# Side-chain replacements in a minibinder for a surface-adhesin protein E-like domain

Our target is the surface-adhesin protein E-like domain-containing protein from a Betaproteobacteria bacterium.

Target sequence: MKRLIPAVLLLAALNAHADFVRYHEDDEMVSYLDAASITRAGSEARMWTIDDYRQTQTDIPNKPYRSVKSYWIFDCVKRLSDVMTALYYIEGMARGESIHAGTVELRQWDPVTPGTVGELAFKAACAKPAAARPAGAKSAGPPRGAQ

Starting binder: DEALAEAIRKKLRRAWGPHPVTDADVAAVLRALREGPEDAQRLTSADGRPLVVRPTIRPDGGSARPSRLIYDPDDPSRRAVFGADPQHFLLPAR

Predicted structure:
Amino acid sequence: MKRLIPAVLLLAALNAHADFVRYHEDDEMVSYLDAASITRAGSEARMWTIDDYRQTQTDIPNKPYRSVKSYWIFDCVKRLSDVMTALYYIEGMARGESIHAGTVELRQWDPVTPGTVGELAFKAACAKPAAARPAGAKSAGPPRGAQ
Amino acid sequence: DEALAEAIRKKLRRAWGPHPVTDADVAAVLRALREGPEDAQRLTSADGRPLVVRPTIRPDGGSARPSRLIYDPDDPSRRAVFGADPQHFLLPAR
């Protein structure tokens, strides 16, 4: 038996403790962030989010998905954003195994446009760490949608 | 169909600048977009230049949308991004 089981169990325990807080909702989706995942280094911030779609998305051929878990990087000084990794799930709220994954090898910084959903995420990630910590798990985490 | 081909041509002209974009190039790109490979594909343009088509992710107003990146590996500053959905290859702004 391989001696790597303890590391896998540790990673699973970390995922079981993540608390996602809703920060946006519209007719298309509900968006959540993991404030405990926010890391800051100089002008950069990084954060996990979930987009939980109300309808199945079909913009990947033959890979329908309901939710996307994304790892963002922000430049808090220049007001730029980029996605580093995204995982796509058939089920809502990033449940189960991902059916598709992408990692961005070339940074593709985009400006954070005022009035967008991206600005809400940017503000949360770039807030001071004490202010960005979860004030408590709202609603005990994201709801389990139609599965 | 003819409108989609023209939109692809326009986008490639912007990405490739001084290089001509032929009907064969547009057809090859459209075929690569429709096939939707999970791995990178290598194409050859009509004038013999390599092109790479690969999956990527584009931020779109705070959402990570699946996309396809098309670029010239000999000049990566020349590139274009398309949507992954066969019916909506041109990503709308959010």

Every structure and binding effect we discuss is computed, and none is measured.

## A64N

We begin with A64N, on a binder strand. The starting design has no reliable pose, so we cannot say what alanine touches. The predicted grip loosens. The pose stays uncertain, leaving no contacts to interpret, and we keep the start as our working design.

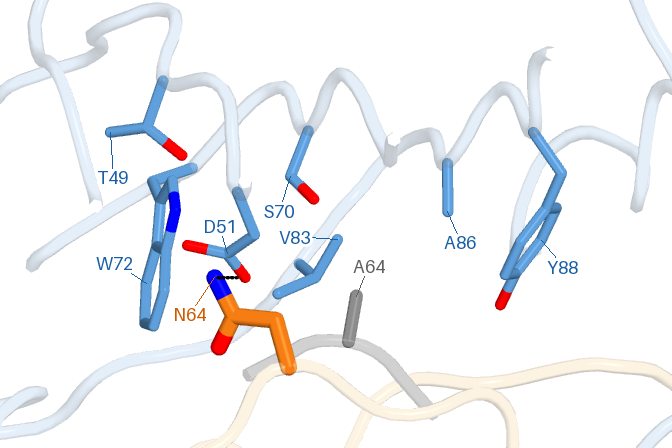
A64N near target W72, V83 and Y88, with the old side chain gray, the new one orange and target residues blue. Only one of the repeated predictions is pictured each time, with dashes for its possible hydrogen bonds; the description keeps to bonds found in a majority of the models.

## G61L and G62F

Next, two binder loop glycines with no known partners become bulky and hydrophobic. This candidate is predicted to bind less tightly. Lost flexibility might matter, but the pose is still unresolved, and we cannot separate the replacements.

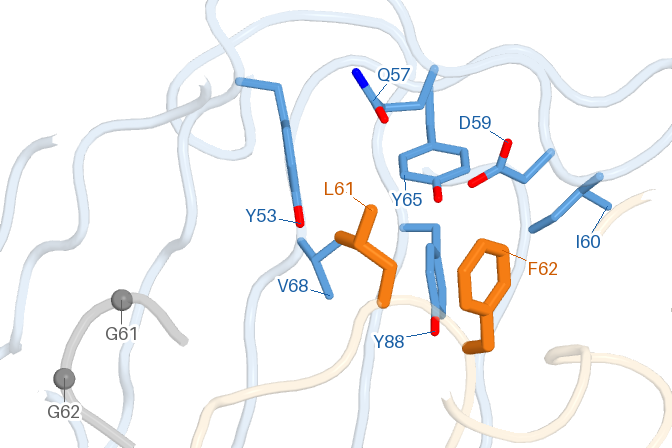
G61L and G62F near target Y53, I60 and Y88, with the old binder overlaid on the new pose.

## S63D

Now a binder strand serine, its contacts also unknown, becomes acidic. Relative to the working design, S63D seems to disfavor complex formation in the model. No trustworthy pose emerges to tell us why.

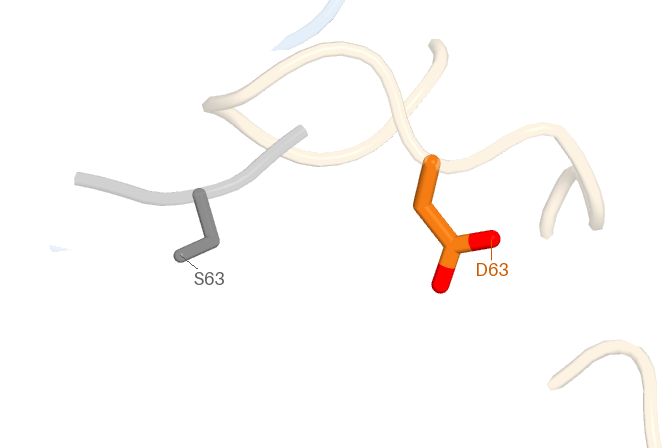
S63D, with the old binder overlaid on the new pose and no target residue close enough to draw.

## L69E

Along the same strand, L69E swaps a leucine with no established contacts for a charged residue. What this does, basically, is boost predicted binding, by a lot. Yet glutamate makes no steady contact with the target, so the contacts do not explain the gain. We carry L69E forward.

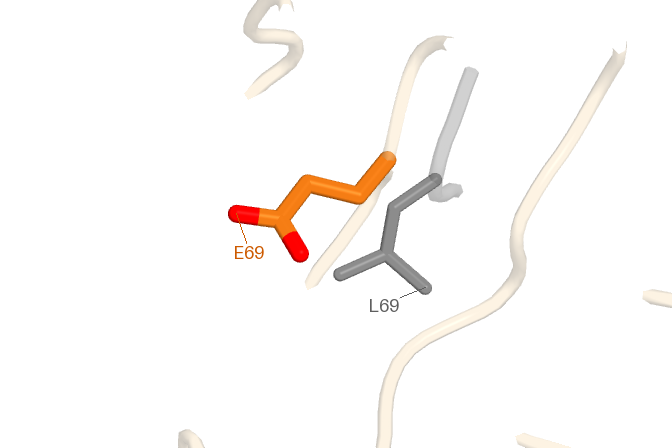
L69E, with no target residue close enough to draw.

## S63H

In our new working design, binder S63 hydrogen-bonds to target D51. We try histidine, and the candidate outperforms the working design in predicted binding.

Histidine retains that bond and packs against target M29, D51 and V117. Elsewhere, binder R54 and T56 gain hydrogen bonds to target T103. A polar ring that also covers hydrophobic surface plausibly helps at this stage. We keep it.

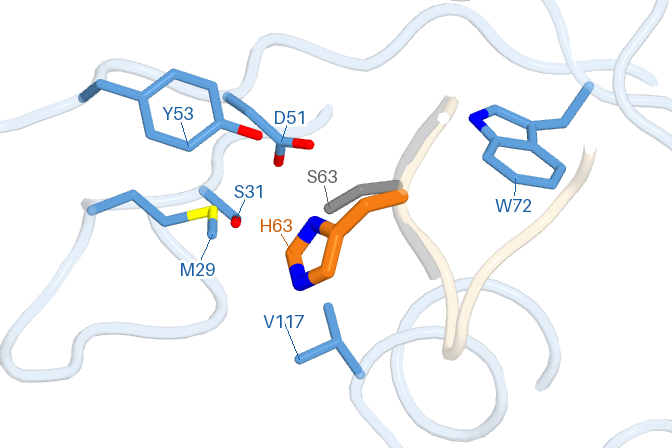
S63H beside target M29, D51 and V117.

## R79H

Binder R79, in a loop, forms a salt bridge with target E105 and rests against L106. With histidine there, the modelled grip loosens.

The ring instead packs against and hydrogen-bonds to target Q108. Binder R58 also bonds to that residue's backbone, while R54 and T56 lose their bonds to target T103. Shorter and mostly neutral, histidine probably cannot stand in for arginine's charge. R79 stays.

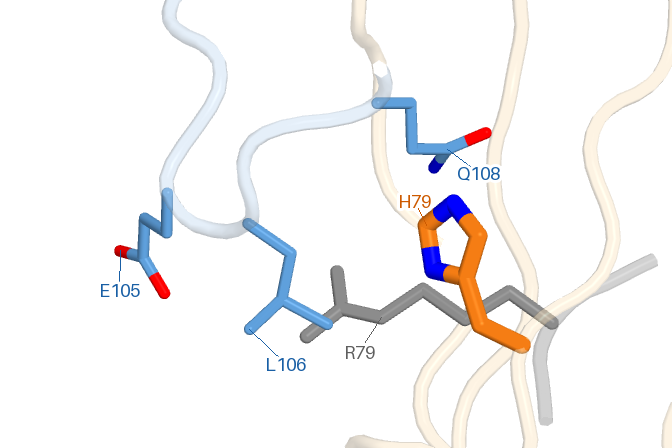
R79H beside target E105, L106 and Q108.

## A64Q

Binder A64 hydrogen-bonds through its backbone to target Y88. The glutamine candidate is predicted to bind far less tightly, and the pose becomes unreliable. This design may accommodate a longer side chain poorly, but no contacts confirm that. We keep alanine.

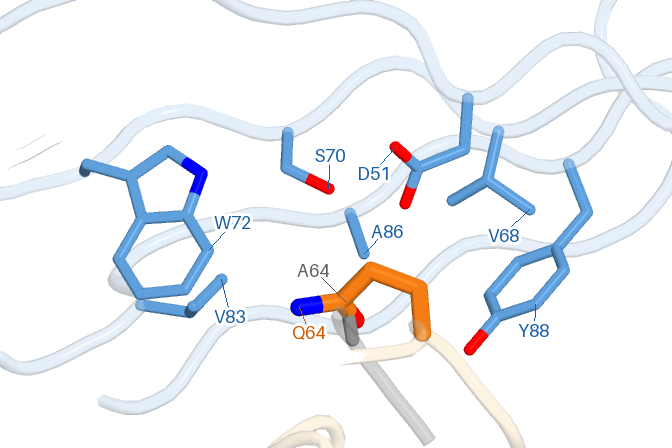
A64Q near target W72, V83 and Y88.

## P59R and R68Y

These replacements lie on two binder strands. P59 packs against target W72 and V83, while R68 has no steady partner. Together they seem to favor complex formation in the model.

R59 preserves the packing, forms salt bridges with target D82 and D110, and hydrogen-bonds to the backbones of S81 and Q108. Binder Y68 leans on target I60. Binder R65 gains bonds to target Y53 and Q57, and binder G36 to target K63, while binder D85 and P86 lose contact with target D59 and P61.

Arginine plausibly suits this site because its stem covers hydrophobic surface while its tip reaches the acids. We cannot credit either replacement alone, and we carry both forward.

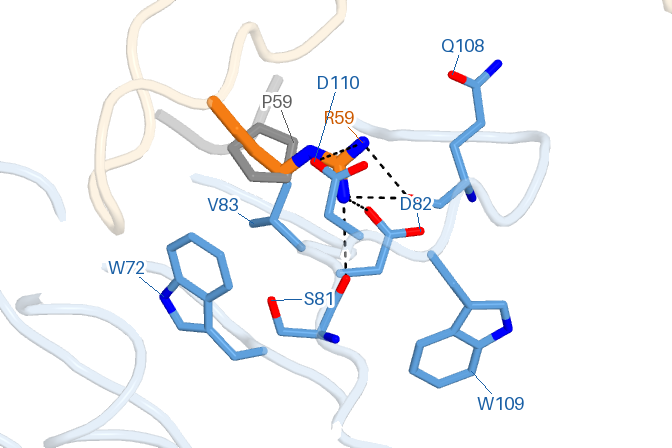
P59R beside target W72, D82, V83 and D110.

## H63S and S77T

Binder H63 packs against target M29, D51 and V117 and bonds to D51, while loop residue S77 only grazes target L106. Replacing both basically leaves predicted binding as it was.

S63 merely brushes target M29, D51 and Y53, and T77 still grazes L106. Perhaps histidine matters less now that the interface has grown elsewhere. The working design stands.

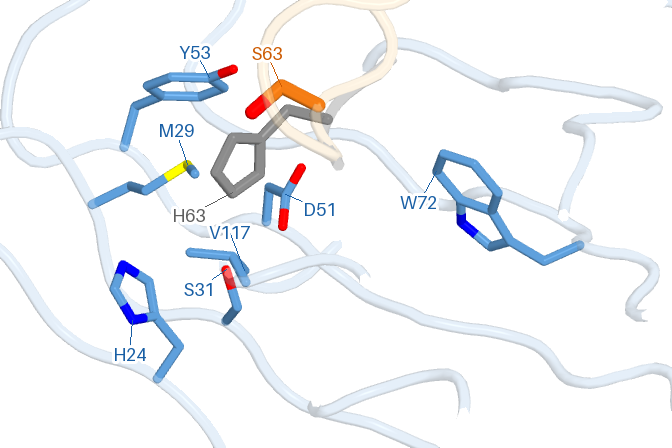
H63S beside target M29, D51 and Y53.

## A64Q with R59 and Y68 present

We return to binder A64, still backbone-bonded to target Y88. This time the glutamine candidate roughly matches the working design in predicted binding.

Q64 keeps that bond and packs against target W72. Binder H63 gains bonds to target E28 and Y53, but R59 loses its salt bridge to target D82, and binder I57 leaves target T103. Tolerance for glutamine apparently depends on the surrounding design. Alanine stays.

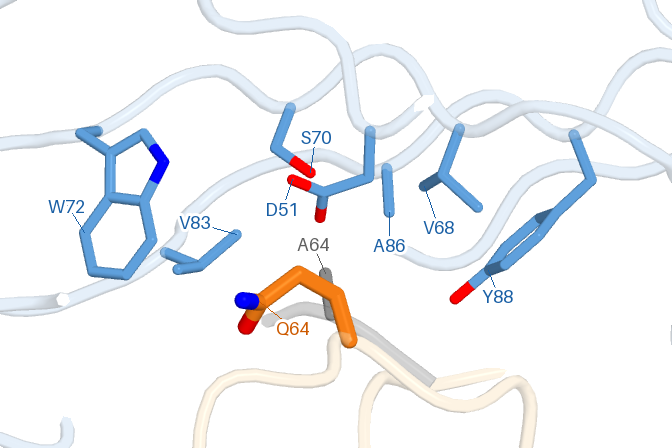
A64Q beside target W72, V83 and Y88.

## S77T

Now we isolate S77T, where the binder's serine just skims target L106. The predicted grip is about the same. Threonine skims it too, so the added methyl group seems to find little to do. We retain serine.

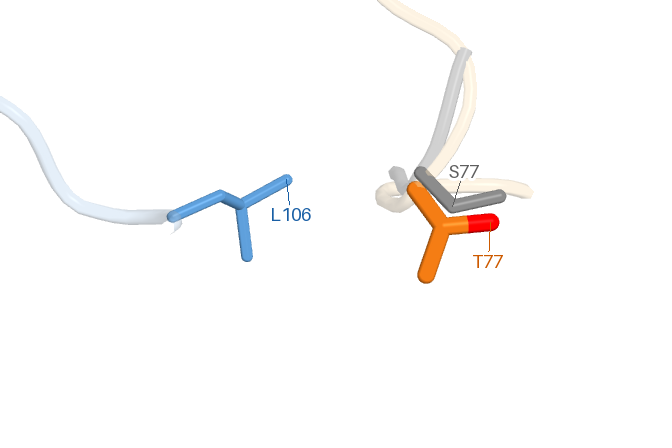
S77T beside target L106.

## E38S

Binder E38, in a loop, makes a salt bridge with target K63. The serine candidate is expected to bind about as tightly. Its hydroxyl hydrogen-bonds to the same lysine, suggesting that a neutral polar partner suffices. We leave E38 in place.

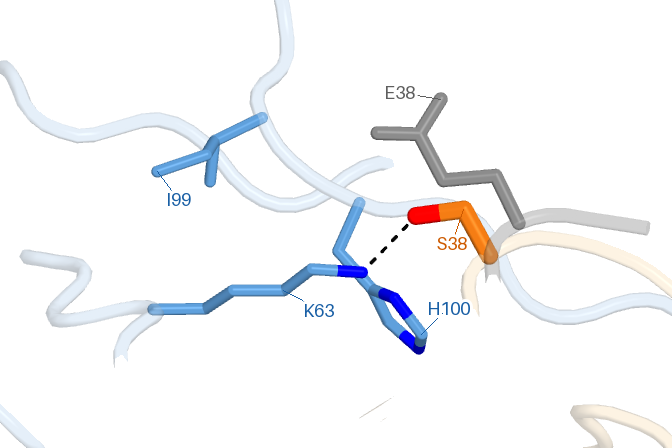
E38S near target K63, I99 and H100.

## G62V

Binder G62 makes only glancing contact with target W72 and G118. Valine seems to leave modelled complex formation unaffected.

It packs against target M29 and V117, but binder H63 trades its bond to target D51 for one to E28, and binder R59 loses its salt bridge to target D82. Gains and losses may cancel. Glycine stays.

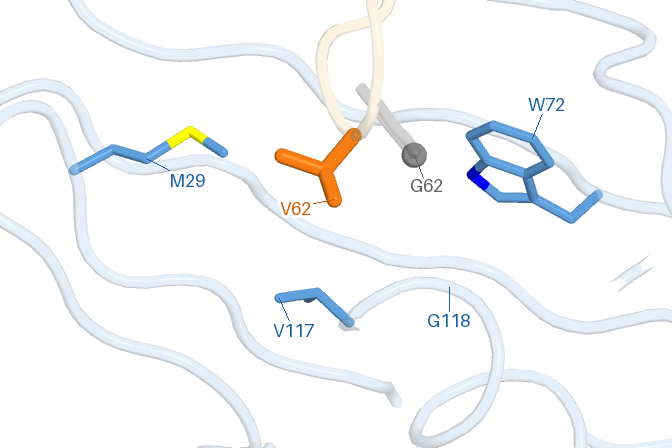
G62V beside target M29, W72 and V117.

## R79F

Binder R79 still pairs with target E105 and lies against L106. What phenylalanine does here is reduce predicted binding. It gives up both contacts and packs against target Q108, which apparently cannot make up for them. We keep arginine.

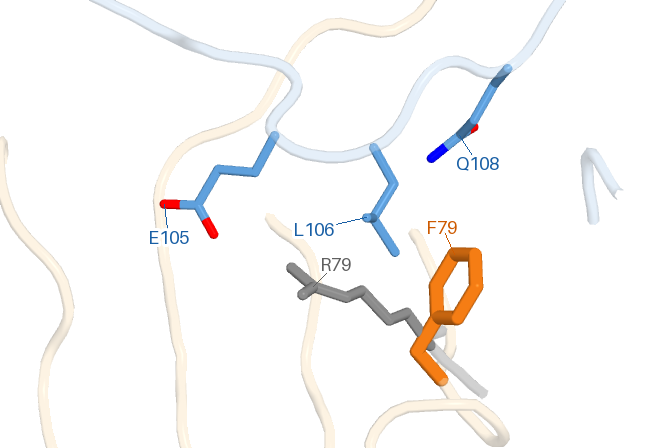
R79F beside target E105, L106 and Q108.

## R79H with R59 and Y68 present

We retry histidine in place of that same arginine, the partner of target E105 and L106. The candidate underperforms the working design in predicted binding. Histidine now hardly reaches target Q108. Every replacement tried here loses the salt bridge and the L106 packing, which suggests that arginine's charge and reach matter. It stays.

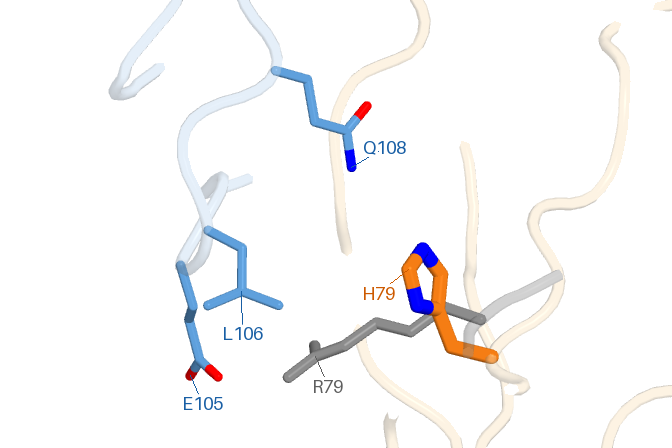
R79H near target E105, L106 and Q108.

## H63S and I70V

Here we replace binder H63, which contacts target M29, D51 and V117, along with its strand neighbor I70, which has no steady partner. The predicted grip stays about as it was.

S63 brushes target M29 and Y53, and V70 makes no lasting contact. Binder G36 and R65 lose hydrogen bonds to target K63 and Y53, respectively, though R65 now packs against Y53. Again histidine looks dispensable in this background, although V70 could mask an effect. We adopt neither replacement.

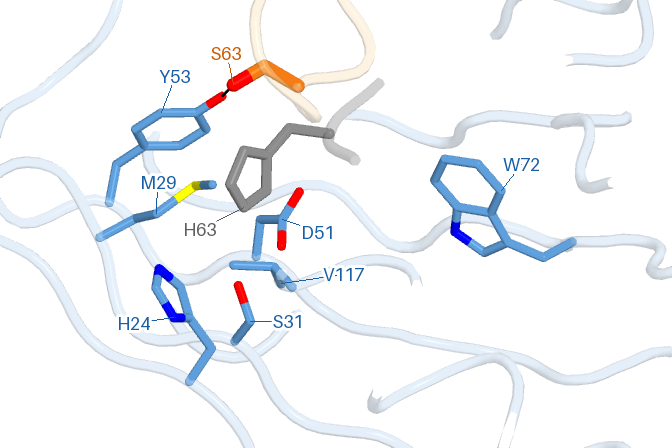
H63S near target M29, D51 and Y53.

## What this target wants

Our best design carries L69E, S63H, P59R and R68Y. It has a confident modelled interface and is predicted to bind far better than the start.

Final binder: DEALAEAIRKKLRRAWGPHPVTDADVAAVLRALREGPEDAQRLTSADGRPLVVRPTIRRDGGHARPSYEIYDPDDPSRRAVFGADPQHFLLPAR

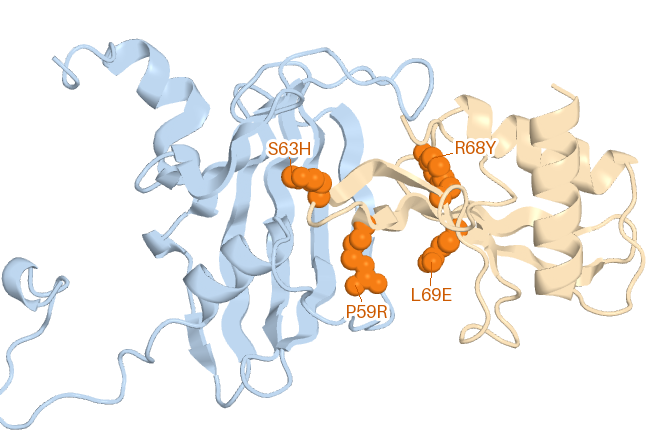
The final complex, with the target pale blue, the binder pale orange and side chains that differ from the start as orange spheres.

The predictions favor long, positive side chains facing the target's acids. Binder R79 pairs with E105, the best-tested case, while R54 also reaches E105, R59 reaches D82 and D110, and R65 reaches E28 and D59.

Hydrophobic packing accompanies these charges. Binder I57 covers target V83, T85, A86 and G102 through V104, binder P66 meets target I60, Y65 and Y88, and binder Y68 rests on I60. Hydrogen bonds link binder R54 and T56 to target T103, and the backbones of binder A64 and R65 to target Y88. Binder positions 54, 56, 57, 65 and 66 are never varied, so their roles rest on structure alone.

The predictions also favor glutamate over leucine at binder position 69, unexplained and despite its closeness to the like-charged target E105. Histidine at 63 helps early but seems optional later, and positions 38, 62 and 77 tolerate the single replacements tried.

They argue against histidine or phenylalanine at 79 and, on uncertain poses, against aspartate at 63 or the bulky pair at 61 and 62. At 64, alanine is the safer choice, since neither larger residue improves predicted binding.